# Editing a nanobody against a Pseudomonadota N-acetyltransferase

Target N-acetyltransferase: MQTEICRLTADEHDAAYRQAAYELLQQNGWAHRISSLEQFTALVNASACNFIALKDGQVIGYIRGITDGLSNGYISMLVVDPAYRKQGVGRDLVQAVINSAPGATWVLRAGHEGSANFFEKLGFEISTMAMERNRNS

Starting nanobody, numbered sequentially: EVQLVESGGGVVQPGGSLRLSCAASGSTFSDNNMAWYRQAPGKQRELVALIFSSGTKLSADSVKGRFTISRVNAKDTVYLQMNSLRPEDTALYYCYMMQIEDFKWFQYWGQGTLVTVSS

Folding the sequences together gives this model.
């Protein structure tokens, strides 16, 4: 069975997929950023571009894109099931987000686990122009 | 130099079918993602369907179950099979290629082929 990429919404028809994506995020380094399924659902609703990767009906990846669809976008919360890494799933998820707004500038933080090299291979460059205001921790 | 040439557009009745074709040249087709976008009068261009070099597919919710994207790498061609056509599918349909080369990505667009769904 081939991998399929699907848009994920906050609608009830996607509730099972949202649950699975939430669990994948919790298990793979995002637990500190998302405290509940209700919070995750709100994030999905507030984000213009959410995609999941499916294999045999199983959610094996997720990506979140925030964008106006035209000018700017921000990529967050990319996760791929460890059993399916290095098979192009992460690349396809990023490209699905980019292709949702092909004229936009896309920004992300690549500060974790070899992610800079991954994104550079997808045509991203380190920016000297970005400024960041951290949340207080 | 990459060139994309669409064909297969035309006028069709609601409920009818059309198959769009896009012939690509000037690149290693099998390495690249291919897509169809559409733009109706007065609207923004929107993604209709995407097929990755891996064969993975993505379709817009509005066409899911009705449109199928496919590719034949031996022919350097991507297709859009459009079934159960509705008046709201009326648009100019563009072939699109995304190429990544030397850690940079490039976008290429065809000229568009017009699809009109009317009774």
């Amino acid at each position: 069975m081939q991998t399929e990429i699907c848009r994920l919404t906050a609608d009830e028809h996607d509730a099972a997929y949202r649950q699975a994506a939430y669990e994948l995020l919790q298990q793979n380094g995002w637990a500190h950023r998302i405290s509940s399924l209700e919070q995750f659902t709100a994030l999905v609703n507030a984000s213009a571009c959410n995609f999941i990767a499916l294999k045999d009906g199983q959610v094996i990846g997720y990506i979140r894109g925030i964008t106006d669809g035209l000018s700017n976008g921000y990529i967050s919360m990319l996760v791929v099931d460890p059993a399916y890494r290095k098979q192009g799933v992460g690349r396809d998820l990023v490209q699905a987000v980019i292709n949702s707004a092909p004229g936009a500038t896309w920004v992300l933080r690549a500060g974790h686990e070899g992610s800079a090299n991954f994104f550079e291979k997808l045509g991203f460059e380190i920016s000297t122009m970005a400024m960041e205001r951290n949340r207080n921790s | 130099e990459v060139q994309l040439v669409e064909s297969g557009g035309g006028v069709v009745q609601p409920g009818g079918s059309l198959r769009l074709s896009c012939a690509a040249s000037g690149s290693t087709f099998s390495d690249n993602n291919m897509a169809w976008y559409r733009q109706a009068p007065g609207k923004q261009r929107e993604l209709v369907a995407l097929i990755f070099s891996s064969g993975t597919k993505l379709s817009a919710d509005s066409v899911k179950g009705r449109f199928t994207i496919s590719r034949v790498n031996a022919k350097d061609t991507v297709y859009l099979q459009m079934n159960s056509l509705r008046p709201e599918d009326t648009a100019l349909y563009y072939c699109y290629m995304m190429q990544i080369e030397d850690f940079k990505w490039f976008q290429y667009w065809g000229q568009g082929t017009l699809v009109t769904v009317s009774s």

All structures and binding outcomes here are computational predictions, and none has been measured.

## Round 1: S to H at position 54, L to I at 58, I to V at 100

Is this variant of the nanobody's CDR2 and CDR3 likely to gain or lose affinity?

Result: It is predicted to lose a great deal. In the starting design, S54 hydrogen-bonds to target D92, L58 rests against target I5, F51 and A96, and I100 meets target L122. The variant has no reliable pose, so the loss cannot be traced to one edit. The starting design remains the current lead.

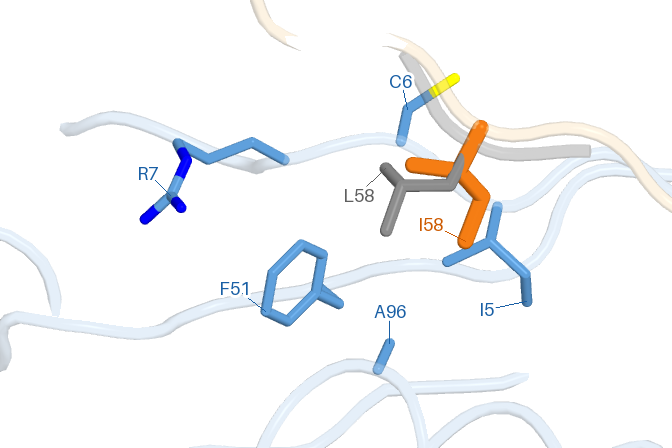
L to I at position 58, overlaid on the earlier pose near I5, F51 and A96, with the old side chain gray, the new one orange and target residues blue. The close-ups each come from a single predicted structure, whose polar contacts are dashed; the text counts only contacts that most of the models share.

## Round 2: F to W at position 52

This CDR2 edit would impair recognition of the target. True?

Result: True, predicted recognition falls sharply, and the edit is dropped. F52 lies against target I5, D92 and A96, whereas W52 yields no dependable pose. The larger ring may not fit that space.

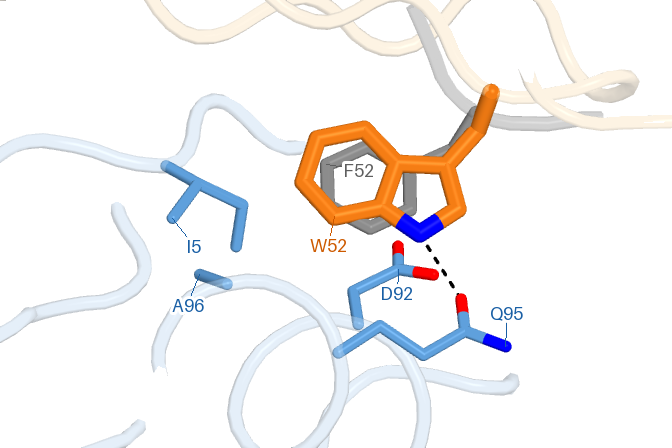
F to W at position 52, beside target I5, D92, Q95 and A96.

## Round 3: S to T at position 54, T to V at 56, K to N at 104

What verdict would you give these CDR2 and CDR3 edits?

Result: Unfavourable; modelled binding goes far down, and the current lead stands. T56 hydrogen-bonds to the backbone of target T3, which a valine side chain cannot do. The branch added at 54 might also disturb the bond to target D92, while K104 only grazes the target. With three edits and no trustworthy pose, the cause stays open.

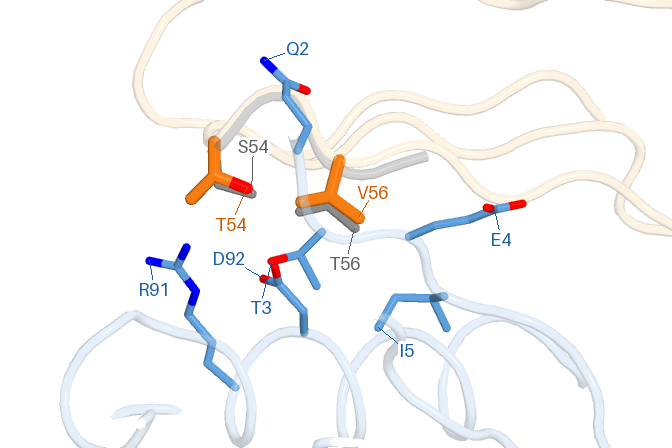
T to V at position 56 and S to T at 54, overlaid on the earlier pose near target T3, I5 and D92.

## Round 4: L to S at position 50, S to E at 54, L to S at 58

Can I order this CDR2 variant without worrying about losing binding?

Result: No, binding is expected to drop steeply, and the edits are discarded. Serines replace the leucines that cover target N99 (L50) and I5, F51 and A96 (L58), and E54 would bring a negative charge near target D92. Lost packing and repulsion are both plausible, but no convincing pose emerges to separate them.

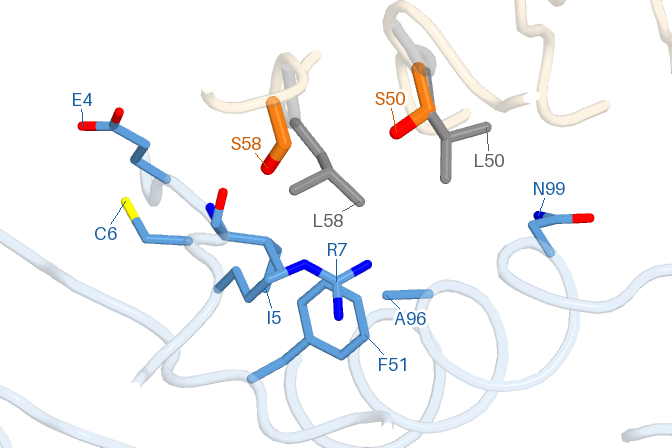
L to S at positions 58 and 50, overlaid on the earlier pose near target I5, F51, A96 and N99.

## Round 5: T to S at position 56

Is this CDR2 variant likely to gain or lose affinity?

Result: It is predicted to gain, and becomes the current lead. S56 gives up threonine's packing on target T3, E4 and I5, keeps the hydrogen bond to the T3 backbone, and adds one to target D92. Losing the methyl group may let the hydroxyl sit more comfortably.

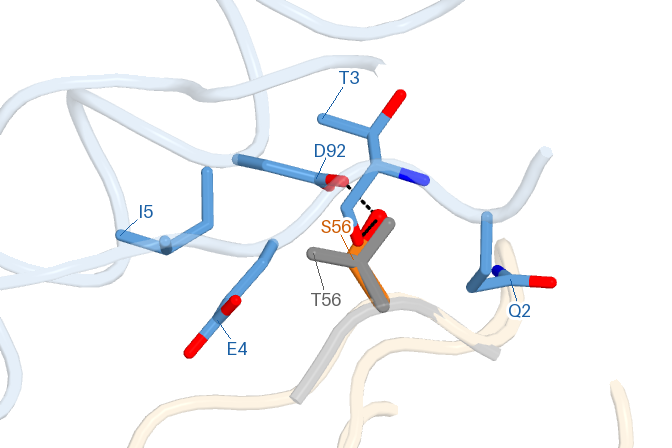
T to S at position 56, beside target T3, E4, I5 and D92.

## Round 6: T to N at position 28, N to D at 33, M to D at 98

These CDR1 and CDR3 edits would impair recognition. True?

Result: Not true; predicted recognition improves greatly, and all three edits enter the current lead. D33 keeps asparagine's hydrogen bond to target Q95 and adds a salt bridge to target R91. Where M98 simply leaned on Q95, D98 hydrogen-bonds to both Q95 and target N99, whose amides are good partners for a carboxylate. Position 28 makes no lasting contact before or after.

Nearby, the nanobody's Y96 now packs against N99 as L47 and L50 let go, and S56 loses its bond to D92. The aspartates probably drive the gain, though this round cannot divide the credit.

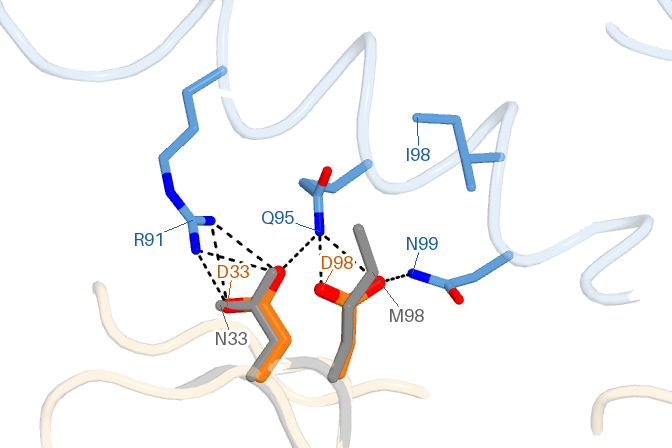
M to D at position 98 and N to D at 33, beside target R91, Q95 and N99.

## Round 7: W to R at position 105

What verdict would you give this CDR3 edit?

Result: Favourable; computed binding goes up, making this the current lead. R105 packs against target I98 as tryptophan did, and also hydrogen-bonds to target N99. Arginine's long chain and polar tip seem to suit these neighbouring nonpolar and polar residues.

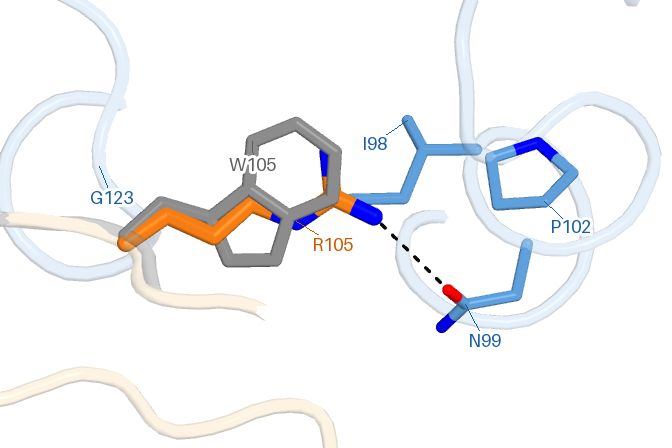
W to R at position 105, beside target I98 and N99.

## Round 8: F to Y at position 103

Can I order this CDR3 edit without worrying about losing binding?

Result: Yes, predicted binding holds about steady, though the edit is not kept. Both rings lie against target E120 and K121, and the added hydroxyl finds no partner on the target. A new backbone hydrogen bond from nanobody G55 to target Q2 brings no evident benefit.

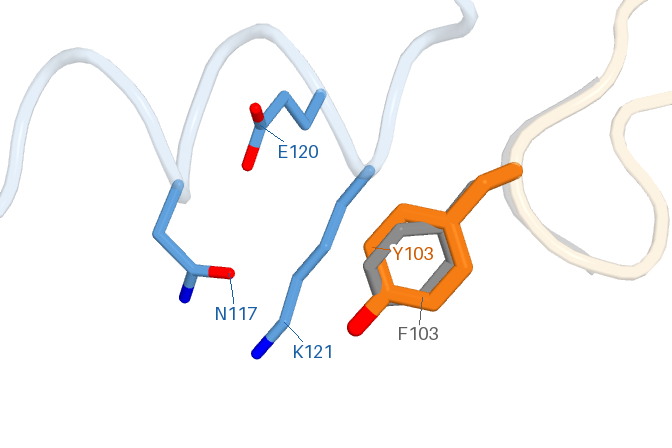
F to Y at position 103, beside target N117, E120 and K121.

## Round 9: F to H at position 103

Is this variant likely to gain or lose affinity?

Result: Likely neither; modelled affinity holds, and the current lead keeps F103. Histidine rests on the same target residues, E120 and K121, suggesting that this site accepts rings of differing size and polarity.

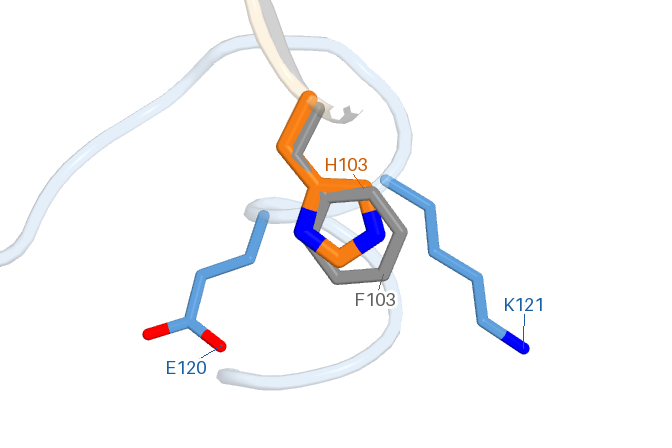
F to H at position 103, beside target E120 and K121.

## Round 10: F to R at position 52

This CDR2 edit would impair recognition. True?

Result: True, predicted recognition is badly impaired, so F52 stays. Its ring sits among target I5, D92, Q95 and A96. Arginine might in principle pair with D92, but no credible pose results. Together with round 2, this suggests a site fitted to phenylalanine's size and nonpolar face.

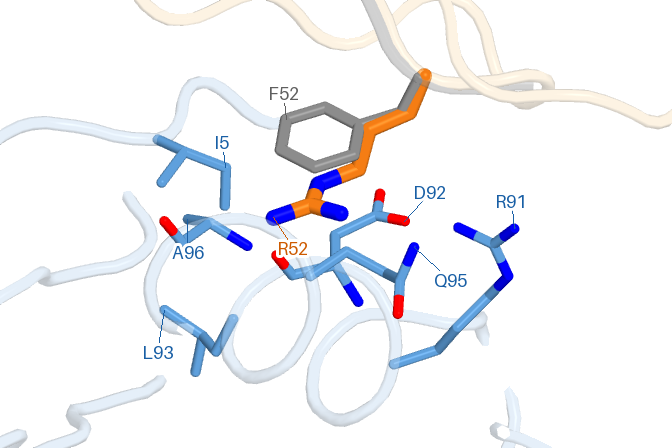
F to R at position 52, overlaid on the earlier pose near target I5, D92, Q95 and A96.

## Round 11: K to R at position 57, L to G at 58, D to L at 98

What verdict would you give these CDR2 and CDR3 edits?

Result: Unfavourable; computed binding falls a long way, and the current lead is unchanged. R57 keeps the backbone-to-backbone hydrogen bond with target I5 and adds one with target T3. However, G58 only brushes I5, where leucine covered target I5, C6, F51 and A96, and L98 cannot make aspartate's hydrogen bonds to target Q95 and N99.

The nanobody's S56 and R105 also lose their hydrogen bonds, while L50 and S56 gain some packing. The losses at 58 and 98 are the likeliest causes, although neither is isolated.

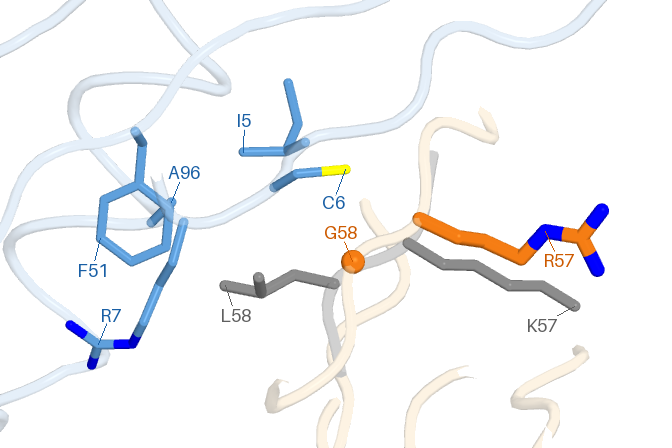
K to R at position 57 and L to G at 58, beside target I5, C6, F51 and A96.

## Round 12: D to Y at position 33, S to A at 56, L to N at 58

Can I order these CDR1 and CDR2 edits without worrying about losing binding?

Result: No, a large drop is predicted, and none is carried forward. The edits remove the charge that pairs with target R91, the hydroxyl that bonds to target T3, and the leucine on the patch around target F51. Any of these could matter, and the pose is too uncertain to show new contacts.

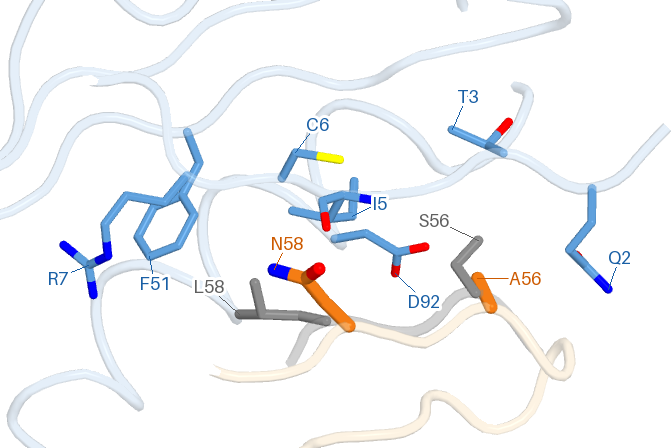
L to N at position 58 and S to A at 56, overlaid on the earlier pose near target T3, I5 and F51.

## Round 13: S to A at position 53

Is this CDR2 variant likely to gain or lose affinity?

Result: Probably neither; predicted affinity is about the same, and the current lead keeps S53. Serine only skims target R91 and alanine makes no consistent contact, so the hydroxyl appears to contribute little.

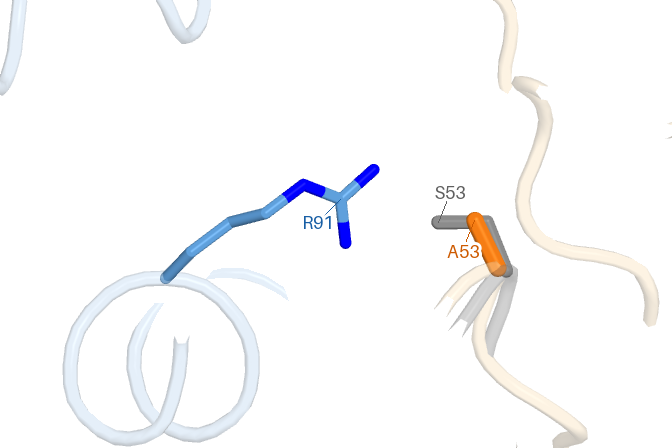
S to A at position 53, near target R91.

## Round 14: D to E at position 98

This CDR3 edit would impair recognition. True?

Result: True, modelled recognition declines, so D98 stays. E98 still hydrogen-bonds to target Q95 but no longer to target N99, and nanobody R105 loses its hold on target I98 and N99. Framework Q44 gains packing on target L70 without making up the difference. Since the charge is unchanged, the extra length probably disrupts the network.

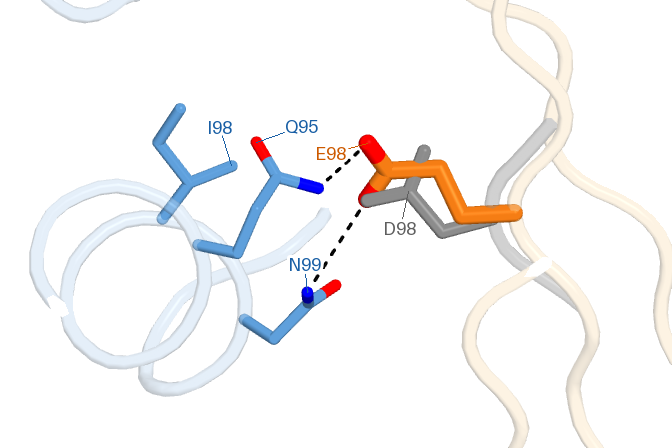
D to E at position 98, beside target Q95, I98 and N99.

## Round 15: D to S at position 33

What verdict would you give this CDR1 edit?

Result: Unfavourable; predicted binding goes down, and the edit is dropped. Short, neutral S33 loses the salt bridge to target R91 and scarcely reaches target Q95. Nanobody D98 also loses its bond to Q95, though it gains packing on N99 and S56 regains its bond to D92. This single edit supports a role for D33 itself.

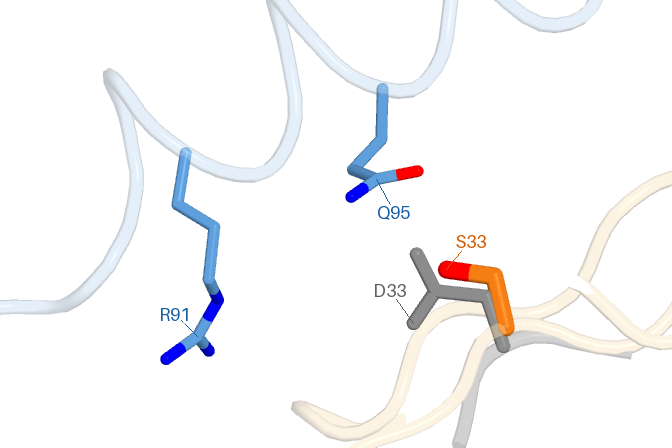
D to S at position 33, beside target R91 and Q95.

## The final design

The best design comes from round 7 and is predicted to bind far better than the start, with a confidently modelled interface. It carries N28, D33, S56, D98 and R105.

Final sequence: EVQLVESGGGVVQPGGSLRLSCAASGSNFSDNDMAWYRQAPGKQRELVALIFSSGSKLSADSVKGRFTISRVNAKDTVYLQMNSLRPEDTALYYCYMDQIEDFKRFQYWGQGTLVTVSS

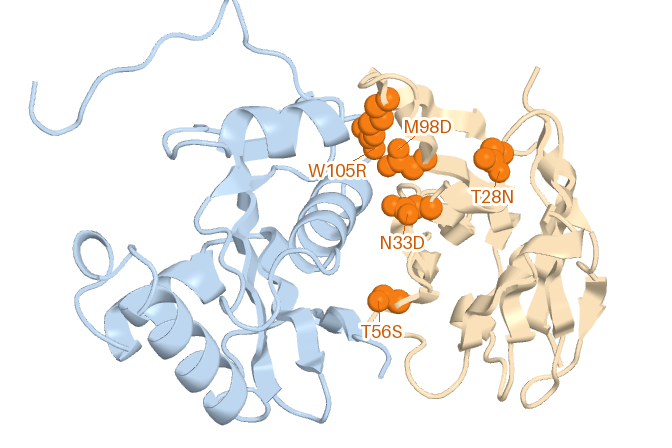
The final complex, with the target pale blue, the nanobody pale orange and side chains that differ from the start as orange spheres.

## What this target wants

Along the target helix bearing R91, Q95 and N99, the predictions favor well-placed charged and polar groups: aspartate at nanobody positions 33 and 98, and arginine at 105, which also covers I98. Serine at 33 and glutamate at 98 each weaken predicted binding.

Near the target's first strand, they favor F52 and L58 for packing around I5 and A96, serine at 56 for the T3 backbone, and a backbone at 57 that pairs with I5. Tryptophan and arginine at 52 are best avoided. Keeping L58 and S54, the partner of target D92, is prudent, though both are changed only alongside other edits.

Position 103 accepts F, Y or H, and 53 accepts S or A. Nanobody Y37, Y96, Q107 and W109 complete the modelled interface around target N99 and P102, but remain untested.